# A nanobody interface on ribosomal protein bS6

A binder to the β-sheet face of small ribosomal subunit protein bS6, from unclassified Chloroflexota, had to satisfy a chemically mixed surface. Methionine, leucine and valine side chains lay among charged residues, bordered by a helix and a tyrosine-bearing loop.

Target sequence: MANRPYELMYLIQPGADEERLGAVSERIQSTITSLGGAVQKVVPPVRRRLAYEIGRHREGQYQVMEFTLPTEQARELDRTIKLTEDILRHLVVRRDGSKKEG

Starting nanobody (VHH): QLQLVESGGGLVQAGGSLRLSCTASGRAYYMGWFRQGPGKEREFVARIFPFTGTTYYADSVKGRFTISRDNAKNTLYLQMNSLKSEDTAVYYCAAIAESGVVGRNDFPSWGKGTRVTVSS

A model of the two together, with the target as the first chain:
Amino acid sequence: MANRPYELMYLIQPGADEERLGAVSERIQSTITSLGGAVQKVVPPVRRRLAYEIGRHREGQYQVMEFTLPTEQARELDRTIKLTEDILRHLVVRRDGSKKEG
Amino acid sequence: QLQLVESGGGLVQAGGSLRLSCTASGRAYYMGWFRQGPGKEREFVARIFPFTGTTYYADSVKGRFTISRDNAKNTLYLQMNSLKSEDTAVYYCAAIAESGVVGRNDFPSWGKGTRVTVSS
Repeated sequence: MANRPYELMYLIQPGADEERLGAVSERIQSTITSLGGAVQKVVPPVRRRLAYEIGRHREGQYQVMEFTLPTEQARELDRTIKLTEDILRHLVVRRDGSKKEG
Repeated sequence: QLQLVESGGGLVQAGGSLRLSCTASGRAYYMGWFRQGPGKEREFVARIFPFTGTTYYADSVKGRFTISRDNAKNTLYLQMNSLKSEDTAVYYCAAIAESGVVGRNDFPSWGKGTRVTVSS
């Protein structure tokens, strides 16, 4: 089963505290692993002013994860993220195959 | 899902400029520009990330093209300066309306394209 590299970016409502941020991150990481993927990097969340309004928010906390996943499982990961209450928006980007050999 | 309409293409001499527009029929979450030259596969040109507005460009257009977005008008722009004959292509707008999964050429919505011809 061939895993491909992916990047996930997601935006969390500005009112989420550290506990909620951690719970969201853990759920996503566990989902990736359960679907046969592997988490490669989790960038700490960063509070940023948004480039445009999302819902009523002009600010949010966003987090980036880099991971591998079987390509057929990307839709299931997407579905799980969509069901996560604190996540306002997300984007799962399939990277072209490995650009580096090592 | 979203209807995307590009405009602004045309014939221009090398060294010239054009500004492309893409108007979406509704709220677009993530948008980008792609192009397909004669006998070539469609390739990435520029995109603007949600959340932060960070822009990314193909190496072949860096410093010459500028992507921008007017969210109030649901419109994506591509300012193309210092045009070269190799920029001749049909330029496509691509978008996704909601959170989801995308790849380089795997967007749920595409415009019909606008032709840019750069003459020597």

All structures, and the effect of every mutation on binding, were computed rather than measured. Each mutant was compared with the parent, the best design up to that point. Numbering is sequential along each chain, not by an antibody scheme, and residues belong to the nanobody unless marked as the target's.

## CDR3 and the target's last strand

The first mutation, G100→W, replaced a glycine whose backbone hydrogen-bonded to that of target V92. The mutant was predicted to bind far more weakly and could not be placed reliably. An indole probably did not fit where the two backbones met.

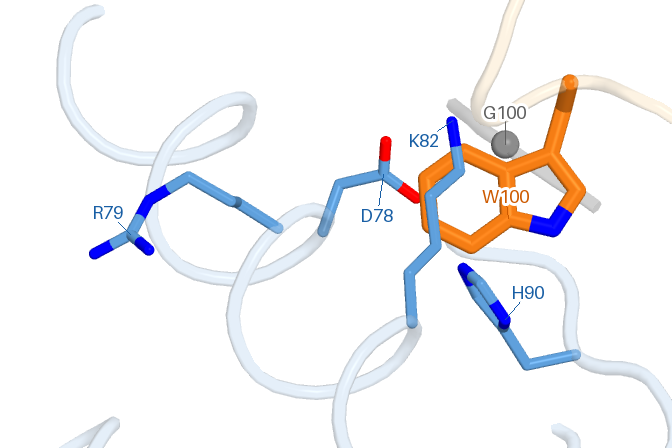
G100→W overlaid on the parent's pose near target D78, K82 and H90, with the old side chain gray, the new one orange and target residues blue. These views use one predicted model apiece and draw its polar contacts as dashes; the text goes by what most predictions agree on, which may be fewer bonds.

S99→T, G100→R and G103→F altered the same glycine, a serine hydrogen-bonded to the backbone of target H90, and a glycine that grazed target R94. Together they were predicted to be very damaging. No dependable pose emerged, although crowding at position 100 was a plausible cause.

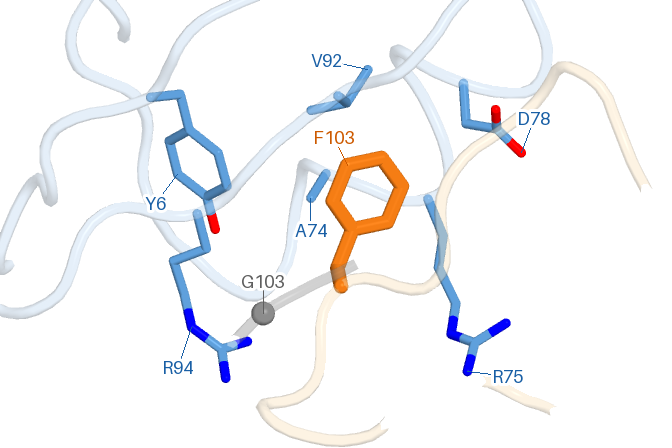
G103→F overlaid on the parent's pose near target A74, V92 and R94.

V101→I enlarged a side chain lying against target A74, D78 and V92. It was predicted to be tolerated, with no clear gain, and was not kept. Isoleucine preserved those contacts and reached target R75, suggesting spare room beside the helix.

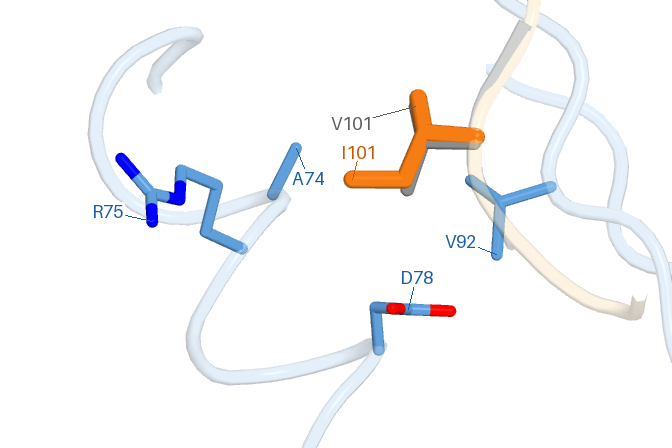
V101→I with target A74, R75, D78 and V92.

The next mutant combined Y30→L, G100→K and V102→A. Y30 had touched target L91, while V102 had rested on target L91 and V93 and formed backbone hydrogen bonds with target V92 and R94. It was expected to be a much weaker binder, and its placement was uncertain. Reduced hydrophobic cover may have compounded the loss of glycine.

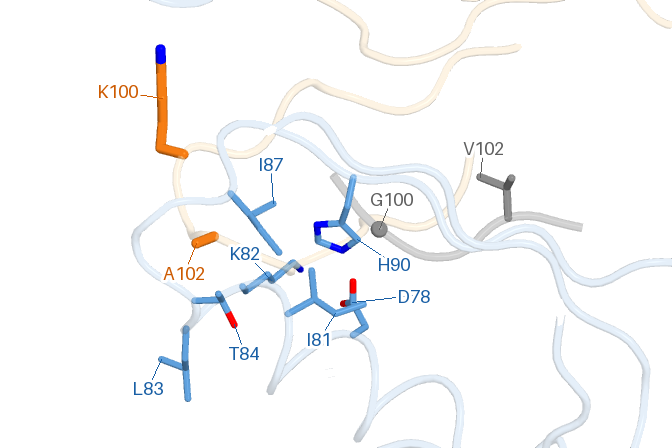
V102→A and G100→K overlaid on the parent's pose near target D78, K82 and H90.

G100→Y changed only the glycine paired with target V92. Predicted binding was far worse, with no trustworthy pose. As with tryptophan, the likely difficulty was ring bulk beside the paired backbones.

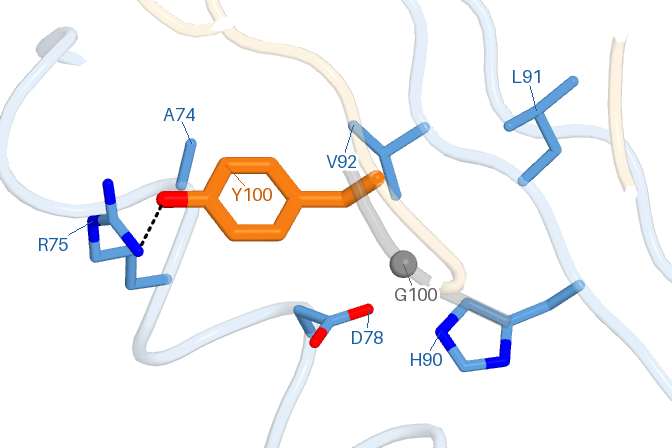
G100→Y with target D78, H90, L91 and V92.

Y29→L, G100→K and V102→L altered two strand-pairing residues and a tyrosine that contacted target Y52, R89, H90 and L91. The set was predicted to be severely harmful. Its contacts could not be assigned with confidence; lysine at 100 was the obvious suspect, but neither leucine could be judged separately.

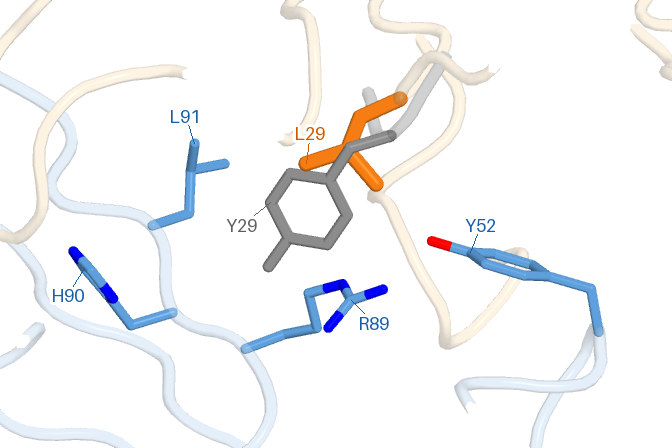
Y29→L overlaid on the parent's pose near target Y52, R89, H90 and L91.

G100→N and V102→Y, at the same pairing positions, accompanied R104→D, which replaced an arginine salt-bridged to target D96. This mutant was predicted to bind worse and lacked a reliable pose. Disturbed strand pairing was a possible cause, and the starting design remained the parent.

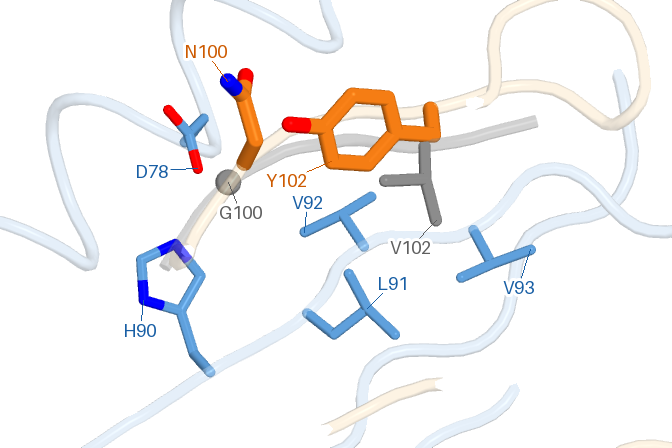
V102→Y and G100→N with target H90, L91, V92 and V93.

R104→E alone reversed the charge facing target D96. The mutant was predicted to bind more tightly and became the parent. E104 made a backbone hydrogen bond with target R94, lay against target R95 and hydrogen-bonded to the backbone of target D96. Longer strand pairing and a positive neighbour apparently outweighed the nearby like charge.

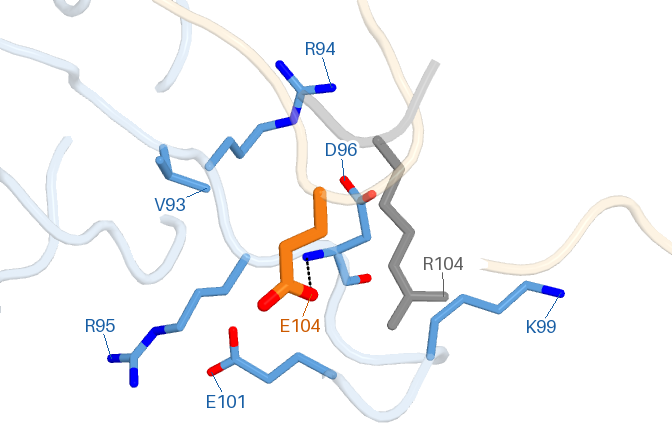
R104→E with target R94, R95 and D96.

## The sheet face and adjoining loops

F49→G, G103→S and E104→P changed a ring covering target M9 and Y62, a glycine skimming target R94 and D96, and the new glutamate. The combination was predicted to be highly damaging. The pose shifted: G49 held no stable contact, S103 touched target R94, and D106 lost its salt bridge to that arginine. P104 touched target D96 but lacked the glutamate's hydrogen bonds. Both the missing ring and proline's lack of a backbone NH could have contributed.

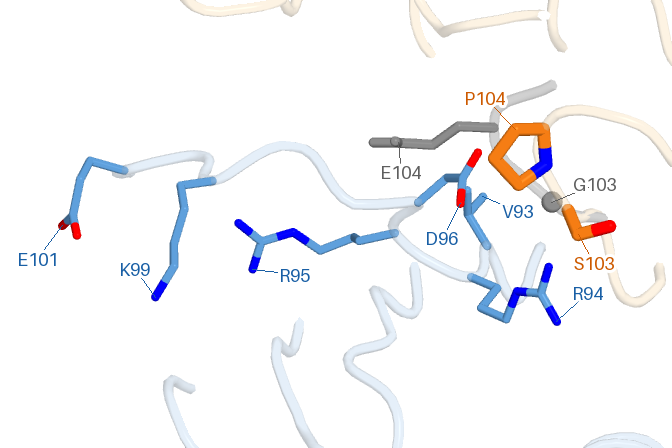
E104→P and G103→S with target R94, R95 and D96.

P50→V replaced a proline in marginal contact with target Y52. It was predicted to be harmless but no improvement, so the parent stood. Despite small contact changes elsewhere, valine only brushed target A51, consistent with a peripheral role.

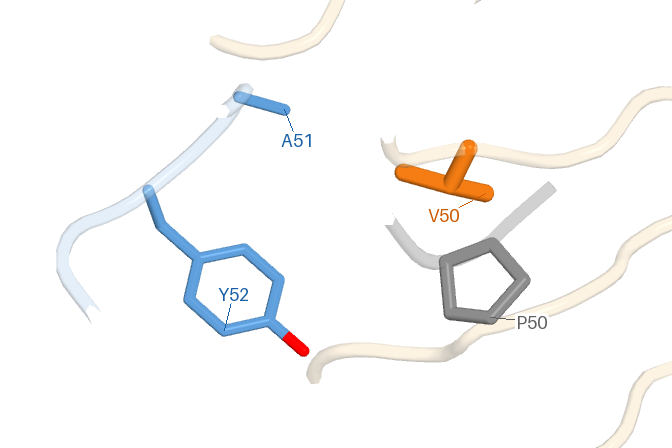
P50→V with target A51 and Y52.

F51→L, T54→E and G100→I came next. F51 had covered target M9, Y10, L11, Y62, R89 and H90 and paired with the backbone of target A51; T54 had scarcely reached target R48. The mutant was expected to be a far weaker binder. L51 moved toward target L50, Y52 and I54, E54 formed a salt bridge with target R48, and I100 kept the backbone bond to target V92. These contacts did not readily explain the loss, though strain at 100 would fit the other glycine replacements.

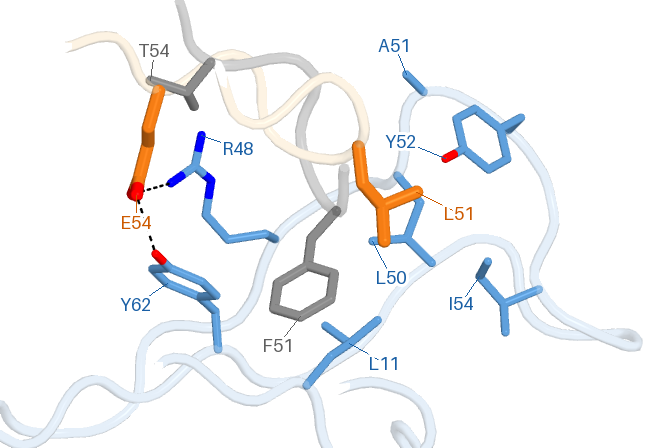
F51→L and T54→E with target R48, L50, Y52, I54 and Y62.

Y29→L, P50→V and F51→Y changed that phenylalanine, the adjacent proline and the tyrosine then contacting target R89 and H90. The mutant was predicted to bind far better and became the parent. L29 lay on target R89 and L91, and V50 on target Y52. Y51 kept the backbone bond to target A51 and nestled among target L11, L50, Y52 and I54. F49 also reached target L11, while the D106 salt bridge disappeared. Better hydrophobic fit across sheet and loop was the likely reason, but no single mutation could be credited.

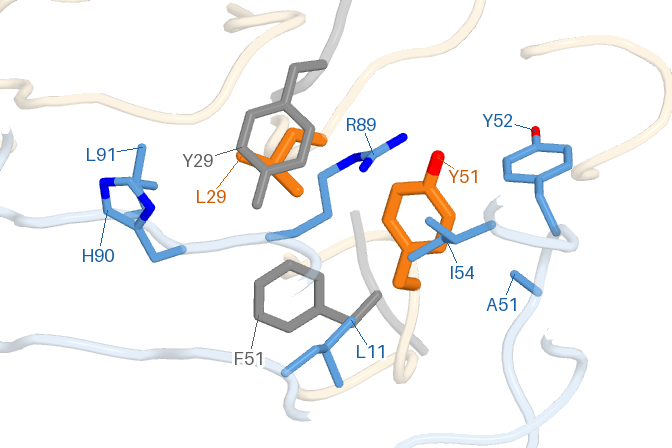
F51→Y and Y29→L with target L11, Y52, I54, R89 and L91.

F49→T, Y51→W and N105→F replaced the ring on target M9, L11 and Y62, the new tyrosine, and an asparagine without a steady partner. Binding was predicted to be much weaker. T49 hardly reached the sheet, W51 traded target L11, L50 and Y52 for target Y62 and R89, and F105 touched target D96. Hydrogen bonds to target E7 and Y52 were lost elsewhere. The new contacts probably could not compensate for disrupting the aromatic pair.

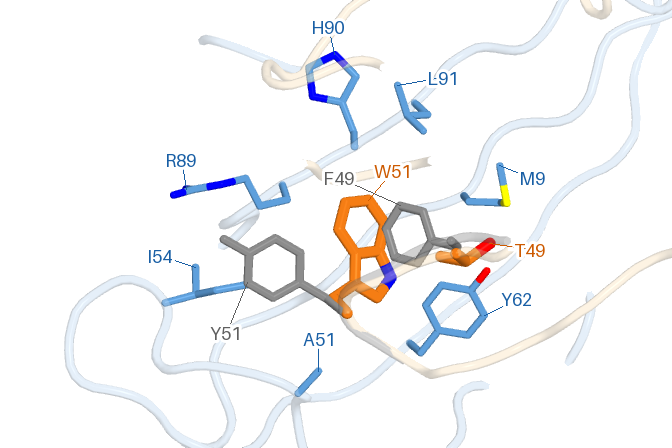
Y51→W and F49→T with target M9, A51, I54, Y62 and R89.

## Around target L91 and Y52

I96→V trimmed a side chain resting on target L91. The mutation was predicted to be advantageous and was carried forward. Valine made only faint contact there, and Y56 lost a hydrogen bond to target E7, so the contacts left the gain unexplained.

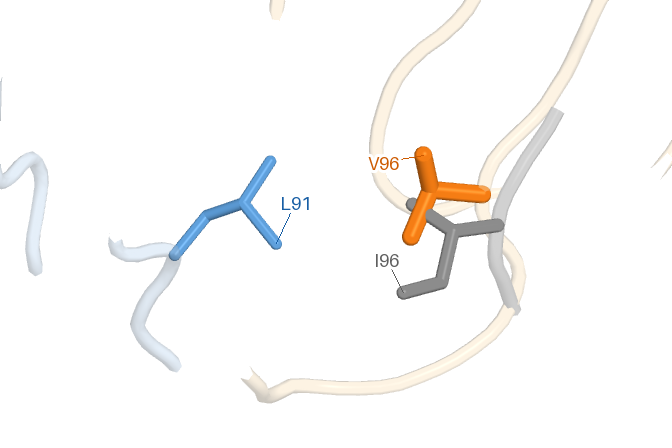
I96→V with target L91.

Y30→S removed a ring lying on target M9 and L91. The mutant was predicted to bind about equally well and was not adopted. Serine only grazed target L91, but R47, Y56 and V96 gained contacts with target V93, E7 and L91, respectively, perhaps compensating.

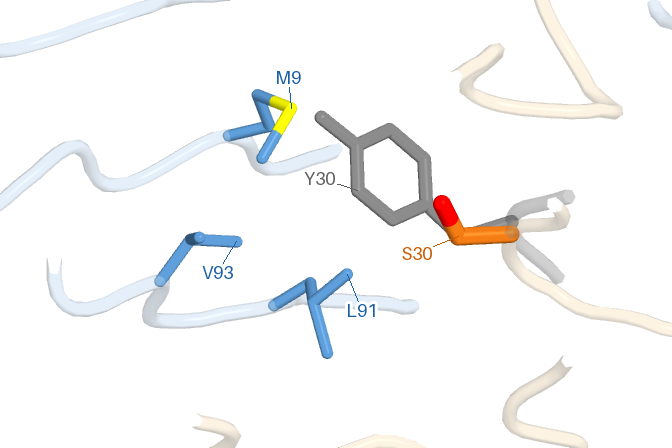
Y30→S with target M9, L91 and V93.

R27→Y replaced an arginine lying against target Y52. It was predicted to be harmful and was not kept. Tyrosine maintained that contact, but N74 lost its hydrogen bond to target Y52, suggesting that the rigid ring disturbed the local polar network.

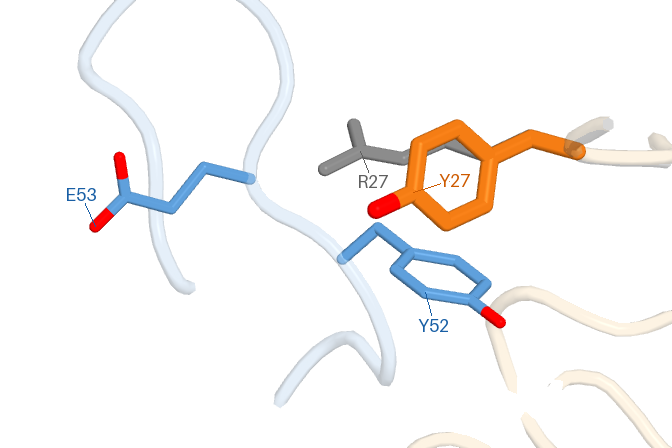
R27→Y with target Y52 and E53.

## The whole interface

The best design carried Y29→L, P50→V, F51→Y, I96→V and R104→E. It was predicted to bind far more tightly than the start, through a confidently modelled interface.

Final sequence: QLQLVESGGGLVQAGGSLRLSCTASGRALYMGWFRQGPGKEREFVARIFVYTGTTYYADSVKGRFTISRDNAKNTLYLQMNSLKSEDTAVYYCAAVAESGVVGENDFPSWGKGTRVTVSS

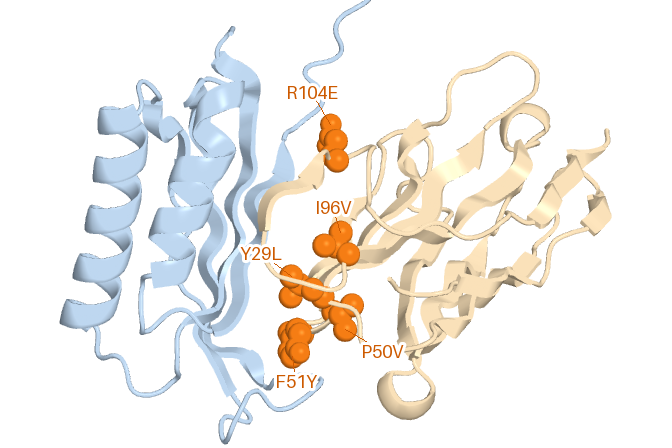
The final complex, with the target pale blue, the nanobody pale orange and side chains differing from the start as orange spheres.

The predictions favored a CDR3 that paired its backbone with target V92 and R94 through positions 100, 102 and 104. The preferred pattern was glycine at 100, valine or isoleucine at 101, valine at 102 (never varied alone) and glutamate at 104, which formed a salt bridge with target R95 in the final model. Across the sheet and loop, the favored combination was aliphatic residues at 29 and 50, phenylalanine at 49, tyrosine at 51 and valine at 96. Arginine at 27 and hydrogen bonds from R69, N71 and N74 engaged target Y52, whereas the ring at 30 was dispensable.

The models argued against tyrosine at 27 and against combinations that shrank F49. Above all, they disfavored a side chain at 100: every mutant carrying one was predicted to bind worse.